# Side-chain changes in a minibinder against EEF1A lysine methyltransferase 3

The target was EEF1A lysine methyltransferase 3.

Target sequence: MASSRTDPETEPESVFPREIRLFTDSYSESSRFCFCGHELSITQNFGSRLGVAARVWDAALSLCDYFESQNVDFRGKKVIELGAGTGIVGILAALQGGDVTITDLPVALEQIQDNVHANVPPGGRARVCALSWGIDQHVFPGNYDLVLGADIVYLEPTFPLLLGTLRHLCGPHGTIYLASKMRAEHGAETFFRRLLPQHFHLELAQRDEDVNVNIYRARHREVAPAGQHPFC

Starting binder sequence: RRRRDDDDDDEEELRKLAIIIAQLGAWLILFGAKMIRRRRNGDGDDEDDFEYEYQYHRLVLIYEDYKEEFERRMRRRR

The two are predicted to dock like this:
């Protein structure tokens, strides 16, 4: 009687067409990812109580792959992530030796903190903070070496606020990495082709055609003497 | 019945996607209704409106991405 728990009624097939599965307040799923020799266990949560929760976006995975393949050096770097979602990108940066601040809206912080606790050892340098673009970026220093974002460019009214936040956070020698799925709607083309280049030198660092993700690298424009503009 | 390799995995993945898509659709309706109610009541500073709108559109992106993956897998089966 005691060991009948492996009964076929165990719910491995519960994901199958259970149309009677009732509407719930949340959905939670944990997945494993491997980058830079680290195995990450990341929990995704969706919920109507919280609105859109965190998802591991294709753009976030592409950015993690890019950091691995290019051996981007996080050691000794001050890093901030914007719109982190699950926190996977910032968590990887911390595991790679960065001093990382992972940010999102207040509603997302608890689940980000849970993912940090599950993946970053106590000696690691990852902290989770609220950041509302254009509002309280000034609480953070303007000297980050790396500013990271994955799939954060999709609501056009926020674009000027995001741009102002990037201009504040990115140190004079800092680098911004933004990975974005290039959806036909939601304004990514306008942001990357028109708005961001107004203040930053922007390069397309990588494009992944399979998932339609572009990774952009941006740095502050140099102030050049009159008559010595770079031709680009 | 015997190709439990790729065919069974594909069918299981399609079922998972369908369930997730249905649940996201239900949440879009609920969250959208809350957002509309907040606008009609005129409460809120603009920051709260942006927060809800940002989260709503995040859910829209998730929904669209899952639907795209579902359609991609369906095309592969043909």
């Amino acid at each position: 009687m005691a060991s009948s728990r492996t009964d076929p009624e165990t719910e491995p097939e519960s994901v199958f067409p259970r149309e009677i599965r009732l509407f719930t307040d949340s959905y939670s799923e944990s997945s494993r990812f491997c980058f830079c020799g680290h195995e990450l266990s990341i929990t995704q949560n969706f919920g109507s109580r919280l609105g859109v929760a965190a998802r591991v976006w294709d753009a976030a995975l592409s950015l993690c792959d890019y950091f691995e393949s290019q051996n981007v050096d996080f050691r000794g770097k001050k890093v901030i992530e914007l719109g982190a979602g699950t926190g996977i990108v910032g968590i990887l940066a911390a595991l790679q030796g960065g001093d990382v601040t992972i940010t999102d809206l207040p509603v997302a912080l608890e689940q980000i903190q849970d993912n940090v606790h599950a993946n970053v050892p106590p000696g690691g340098r990852a902290r989770v903070c609220a950041l509302s673009w254009g509002i309280d970026q000034h609480v953070f220093p303007g000297n980050y070496d790396l500013v990271l974002g994955a799939d954060i460019v999709y609501l056009e009214p926020t674009f000027p606020l995001l741009l102002g936040t990037l201009r504040h956070l990115c140190g004079p020698h800092g680098t911004i990495y933004l990975a974005s799925k290039m959806r036909a709607e939601h304004g990514a083309e306008t942001f990357f082709r028109r708005l961001l280049p107004q203040h930053f030198h922007l390069e397309l660092a990588q494009r992944d055609e399979d998932v339609n993700v572009n990774i952009y690298r941006a740095r502050h424009r140099e102030v050049a003497p009159a008559g010595q503009h770079p031709f680009c | 019945r015997r190709r439990r390799d790729d065919d069974d995995d594909d069918e299981e993945e399609l079922r998972k996607l369908a369930i997730i898509i249905a649940q996201l659709g239900a949440w879009l309706i609920l969250f959208g209704a809350k957002m509309i109610r907040r606008r009609r009541n005129g409460d809120g500073d603009d920051e709260d409106d942006f927060e809800y709108e940002y989260q709503y559109h995040r859910l829209v992106l998730i929904y669209e991405d899952y639907k795209e993956e579902f359609e991609r897998r369906m095309r592969r089966r043909r």

Nothing was measured experimentally: all structures and effects on binding were computational predictions.

1. The predicted effect of changing binder tyrosine 54 to valine, judged against the starting design, was an improvement. In the binder's second helix, the tyrosine had lain against target Leu105, Trp133, Tyr154 and Leu155 and hydrogen-bonded to Tyr154. Valine kept only Leu105, but binder Glu51 and Gln55 gained hydrogen bonds to the backbone of target Val107 and Ala53, respectively. The smaller side chain may have let the helix settle more favorably. This mutant became the current lead.

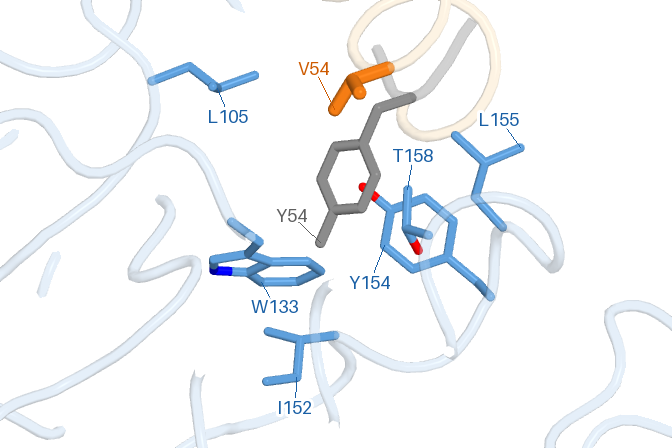
Binder tyrosine 54 (gray, old) to valine (orange, new), with target residues including Leu105, Trp133 and Tyr154 in blue. Only one of the repeated predictions is pictured each time, with dashes for its possible hydrogen bonds; the description keeps to bonds found in a majority of the models.

2. The mutant with glutamine 23 to leucine and tyrosine 66 to glutamine was predicted to bind less strongly than the current lead. Leu23, in the first helix, gained nonpolar contact with target Ile20 and Phe23. Gln66, however, lost the tyrosine's contact with target Phe46 and only grazed Arg55. Removing the ring was a plausible cause, although neither change was tested alone.

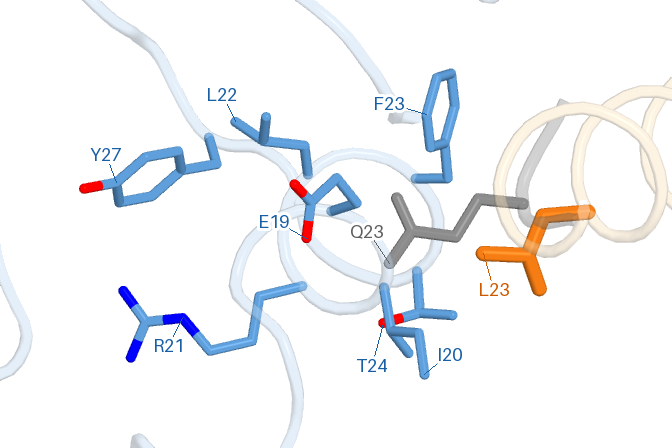
Binder glutamine 23 to leucine, near target Ile20, Phe23 and Tyr27.

3. With isoleucine 20 to serine, glutamine 23 to arginine, leucine 59 to phenylalanine and leucine 61 to alanine in place, predicted binding was far weaker. Ser20 lost target Tyr27, and Ala61 largely vacated the site formed by target Trp57, Tyr154, Arg183 and His186. Phe59 moved from target Phe46 to Gly51 and Val52, and the binder shifted. Arg23 reached target Phe23 and Tyr27, apparently without compensating.

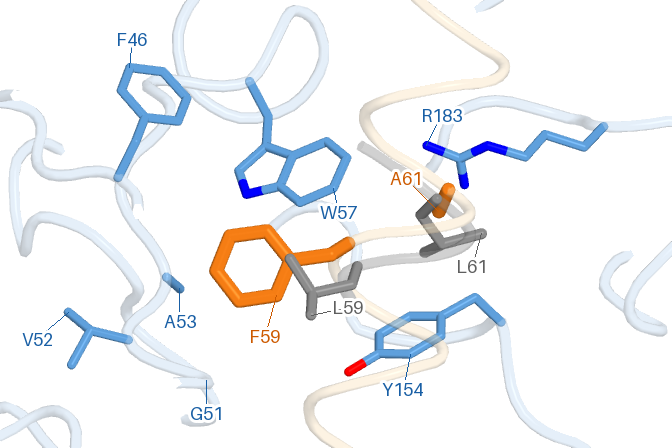
Binder leucine 61 to alanine and leucine 59 to phenylalanine, with target Gly51, Val52, Trp57 and Tyr154.

4. Changing glutamate 11 to arginine, isoleucine 19 to arginine, tryptophan 27 to glutamine and isoleucine 62 to alanine gave no real change in computed binding. Gln27 retained only target Gly47 from the tryptophan's broad footprint, Ala62 kept only target Trp57, and position 11 remained off the interface. New contacts, including Arg19 with target Tyr27, may have offset the losses. The lead was unchanged.

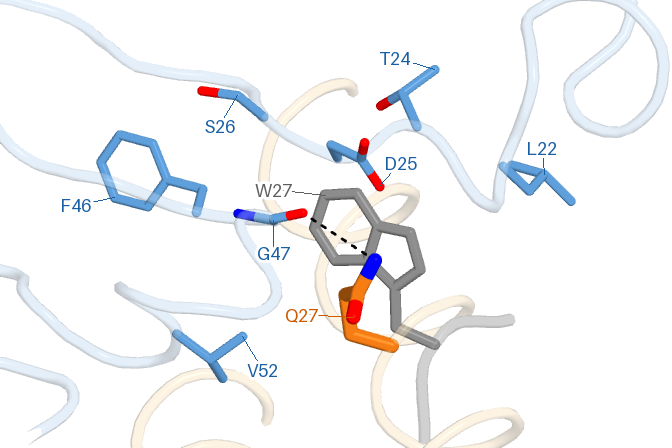
Binder tryptophan 27 to glutamine, with target Thr24, Phe46 and Gly47.

5. For glutamine 23 to isoleucine, tryptophan 27 to glutamine, glutamate 47 to histidine and glutamate 53 to arginine, the prediction was better binding. The binder shifted, and Ile23 met target Phe23, Tyr27 and Phe46, an aromatic patch suited to a nonpolar side chain. Gln27 left the tryptophan's site to touch target Leu50 and hydrogen-bond to the Gly51 backbone. His47 reached target Ile135, while Arg53 stayed peripheral. No single change could be credited, and all four were carried forward.

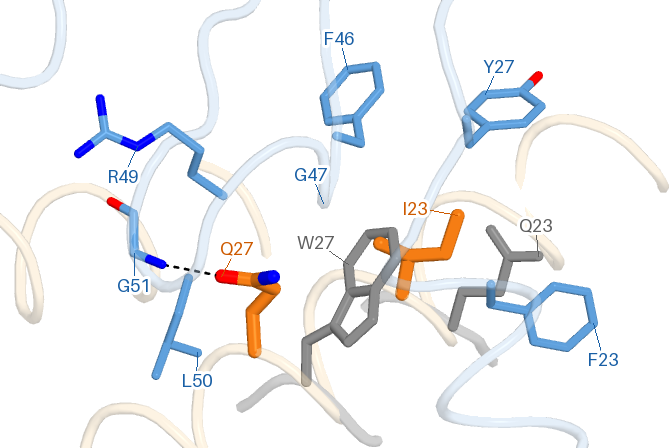
Binder tryptophan 27 to glutamine and glutamine 23 to isoleucine, with target Phe23, Tyr27, Phe46, Leu50 and Gly51.

6. The computed effect of glycine 44 to alanine, judged against the new lead, was neutral. Neither residue in this binder loop made a lasting contact with the target, and the change was not kept.

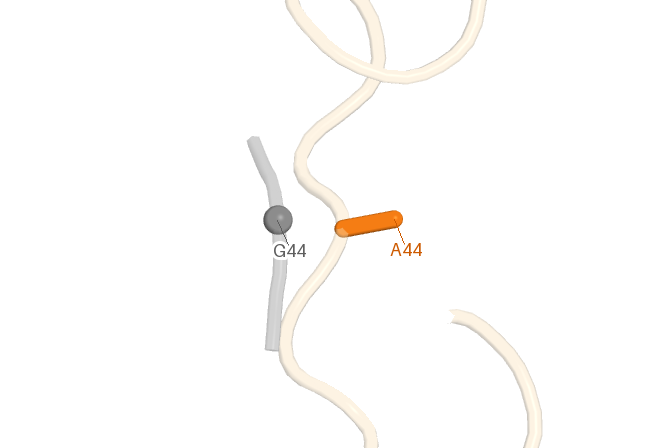
Binder glycine 44 to alanine, with no target residue close enough to be drawn.

7. The mutant with glutamine 27 to lysine and glutamine 55 to histidine was expected to bind less strongly. Lys27 exchanged the hydrogen bond to target Gly51 for bonds to the backbone of Phe46 and Ser48. His55 kept target Val107 and bonded to the backbone of target Leu50. These contacts did not explain the decline, though lysine's charge may have been costly near target Arg49.

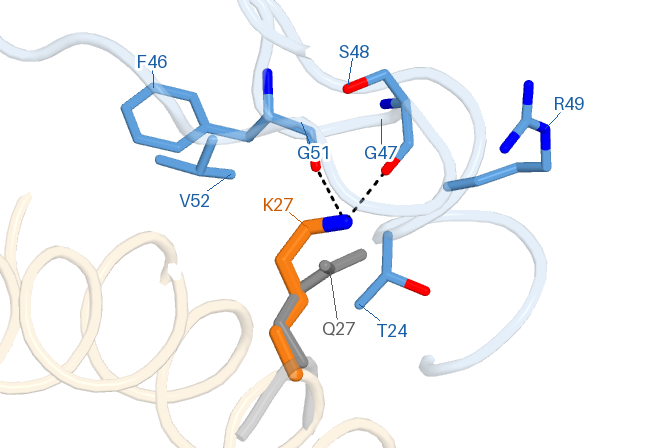
Binder glutamine 27 to lysine, with target Phe46, Ser48, Arg49 and Gly51.

8. With phenylalanine 31 changed to leucine, modelled binding was about the same. Leucine kept contact with target Leu50 but lost Gly51, suggesting that the ring was dispensable. The lead retained Phe31.

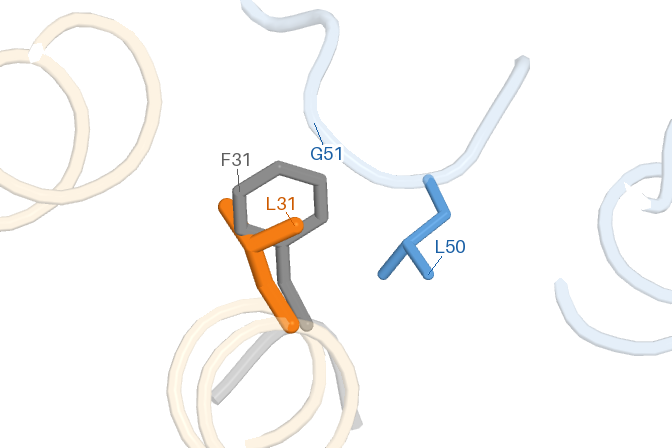
Binder phenylalanine 31 to leucine, beside target Leu50 and Gly51.

9. The predicted outcome of lysine 16 to arginine and glutamate 68 to methionine was no real change. Arg16 formed a salt bridge with target Glu29, which lysine had only brushed, and position 68 stayed clear of the target. A peripheral ion pair may have added little because water competes for its charges. Neither change was kept.

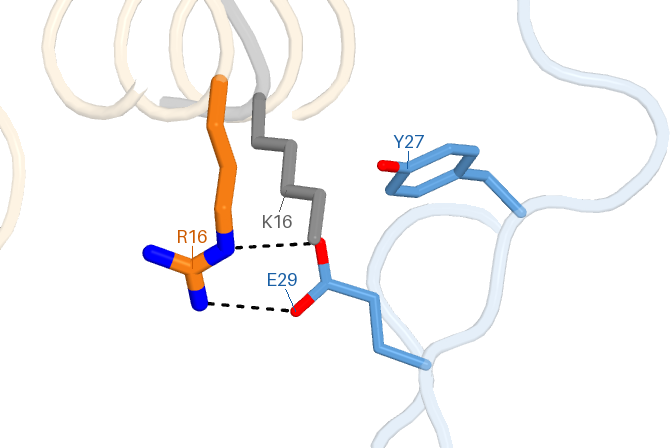
Binder lysine 16 to arginine, with target Tyr27 and Glu29.

10. Isoleucine 19 to methionine with glutamine 55 to leucine made no predicted difference. Met19 kept target Tyr27 but lost Phe23, while Leu55 added target Leu105 to the existing Val107 contact. The gain and loss may have balanced, and the lead stood.

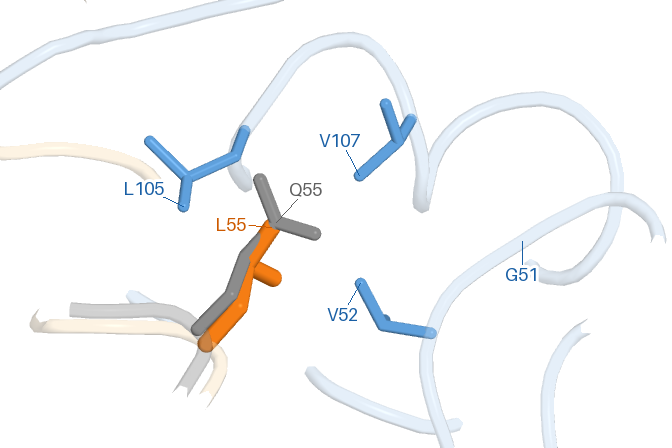
Binder glutamine 55 to leucine, with target Leu105 and Val107.

11. The predicted effect of lysine 34 to phenylalanine and phenylalanine 50 to leucine was an improvement. Phe34 made no lasting contact, and binder Leu50 kept target Thr158 but lost Leu161. Elsewhere, Gln27 added hydrogen bonds to the backbone of target Arg49 and Val52, and Val54 gained a backbone hydrogen bond with target Tyr154. The benefit therefore seemed indirect, perhaps from better seating of both helices. The pair entered the current lead.

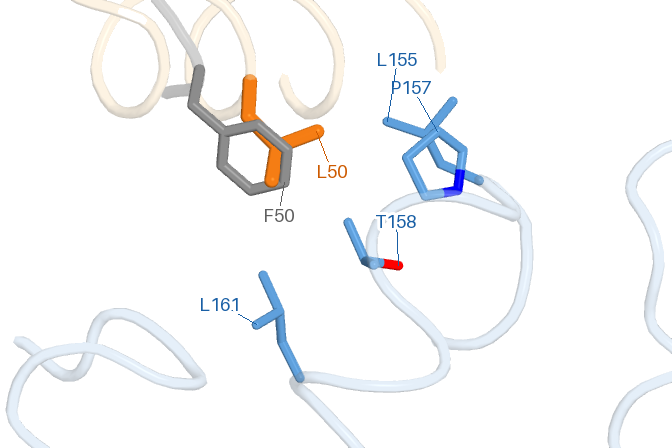
Binder phenylalanine 50 to leucine, with target Pro157, Thr158 and Leu161.

12. The mutant with valine 54 to proline and leucine 61 to methionine was predicted to bind far less strongly. Met61 preserved the leucine's contacts, but Pro54 lost target Leu105 and Tyr154, including the backbone hydrogen bond. Binder Gln27 also lost its bonds to target Arg49 and Gly51. Proline lacks a backbone amide hydrogen and distorts helices, making it the likelier cause.

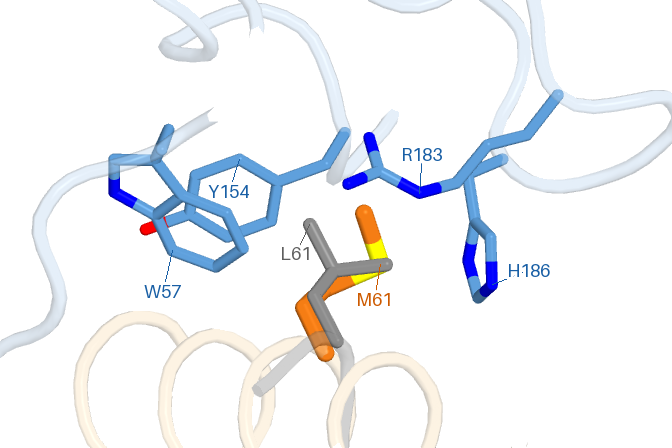
Binder leucine 61 to methionine, among target Trp57, Tyr154, Arg183 and His186.

13. With leucine 59 changed to phenylalanine on its own, computed binding was far weaker. Both residues touched target Gly51, but in the first helix Ile19 lost target Tyr27, and Ile20 and Ile23 lost target Phe46. The bulkier ring may have displaced that helix from the aromatic patch. It may also have contributed to the loss in mutant 3.

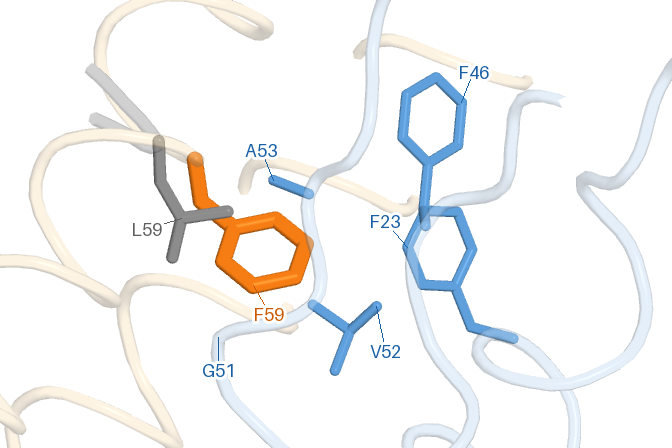
Binder leucine 59 to phenylalanine, with target Phe46, Gly51 and Val52.

14. Changing leucine 17 to isoleucine, methionine 35 to isoleucine, glutamate 51 to isoleucine and histidine 57 to methionine produced no real change in predicted binding. Positions 17 and 35 lay off the interface. Ile51 kept target Leu105 but lost the hydrogen bond to Ser132, and Met57 kept target Tyr154 while exchanging Leu155 for His186. The set appeared tolerated but was not adopted.

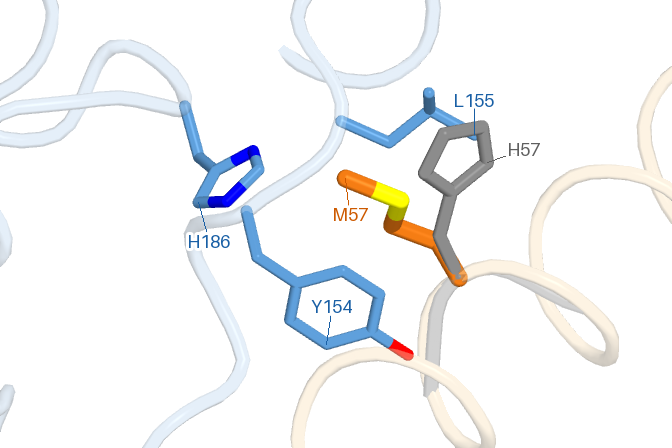
Binder histidine 57 to methionine, with target Tyr154, Leu155 and His186.

15. For glutamine 55 to serine, valine 60 to glutamate, glutamate 64 to methionine and tyrosine 66 to lysine, the prediction was far worse binding. Positions 55 and 60 had little contact before or after. Met64 removed an unfavorable approach to target Glu185 but lost the hydrogen bond to His186. Lys66 still touched target Phe46, yet placed a positive charge beside Arg55. Repulsion and the lost bond could both have contributed.

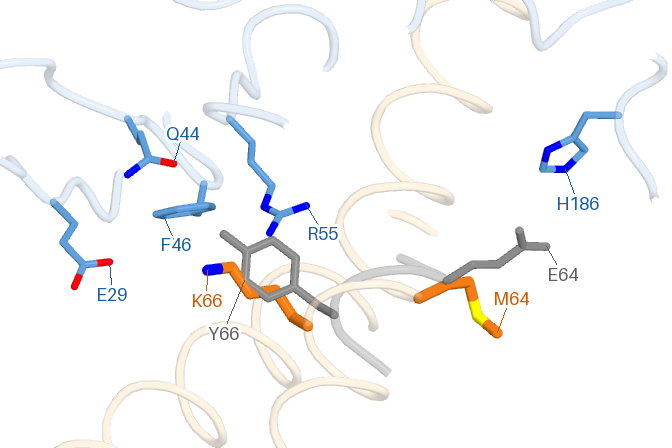
Binder tyrosine 66 to lysine and glutamate 64 to methionine, with target Phe46, Arg55 and His186.

16. The modelled effect of isoleucine 23 to leucine and tyrosine 66 to lysine was a reduction in binding. Leu23 kept target Phe23 but lost Tyr27 and Phe46, while Lys66 lost the tyrosine's contacts with target Phe46 and Arg55. As in mutant 2, loss of the ring coincided with leucine at position 23, so their effects could not be separated.

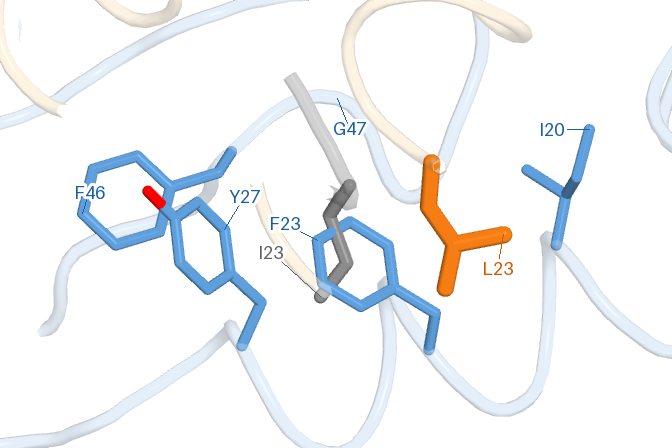
Binder isoleucine 23 to leucine, with target Phe23, Tyr27 and Phe46.

17. The mutant with isoleucine 20 to tryptophan, leucine 30 to methionine, glutamate 51 to isoleucine and leucine 61 to methionine was predicted to bind less strongly. Met61 again preserved its site's contacts, and Ile51 again lost target Ser132. Met30 left target Leu50 for Phe16, Pro17 and Ile20. Trp20 added target Thr24, but binder Ile19 and Ile23 lost target Tyr27, and Ile23 also lost Phe46. The large tryptophan may have crowded out its neighbors.

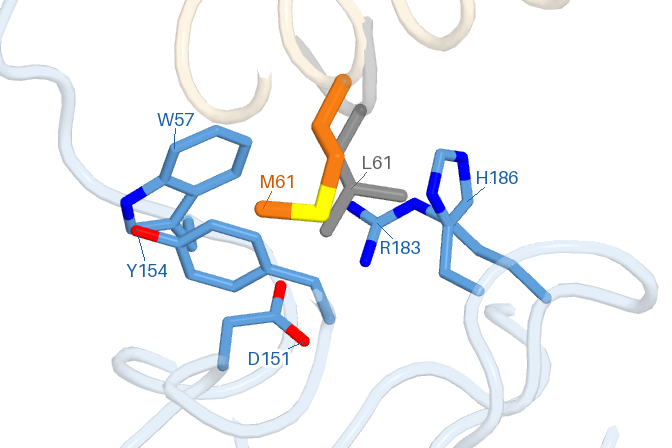
Binder leucine 61 to methionine, with target Trp57, Asp151, Tyr154, Arg183 and His186.

The best design overall was mutant 11, which combined its own changes with those of mutants 1 and 5. It was predicted to bind far better than the starting design, with a confidently modelled interface.

Final binder sequence: RRRRDDDDDDEEELRKLAIIIAILGAQLILFGAFMIRRRRNGDGDDHDDLEYRVQYHRLVLIYEDYKEEFERRMRRRR

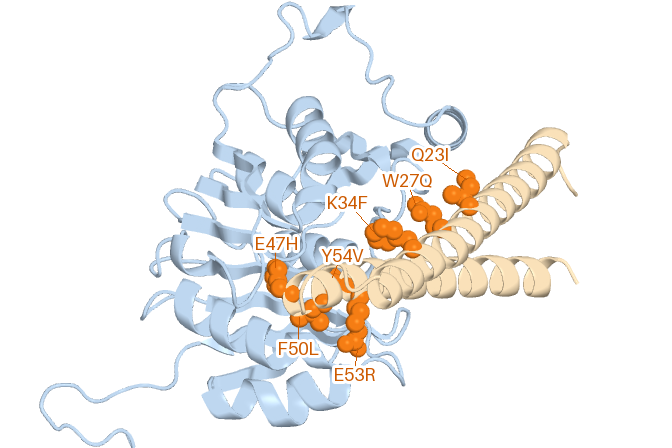
The final complex, with the target pale blue, the binder pale orange and side chains that differ from the start as orange spheres.

On the binder's first helix, the predictions favored medium-sized nonpolar side chains, Ile19, Ile20 and Ile23, against the aromatic patch of target Phe23, Tyr27 and Phe46. They also favored a neutral hydrogen-bonding residue, Gln27, facing the backbone of the target loop from Phe46 to Val52.

On the second helix, they favored compact Val54 beside target Leu105 and Tyr154, Leu59 against target Gly51, Leu61 between target Trp57 and His186, and aromatic Tyr66 against target Phe46 and Arg55. Binder Arg58 paired with target Asp104, and binder Asp65 with target Arg55 and Arg183, although neither binder residue was varied.

The clearest change to avoid was phenylalanine at binder position 59. Evidence from combined changes also weighed against proline at 54, lysine at 27, serine or tryptophan at 20, and replacing Ile23, Leu61 or Tyr66. Overall, the predictions favored side chains that let both helices sit well on the target over those that simply added contacts.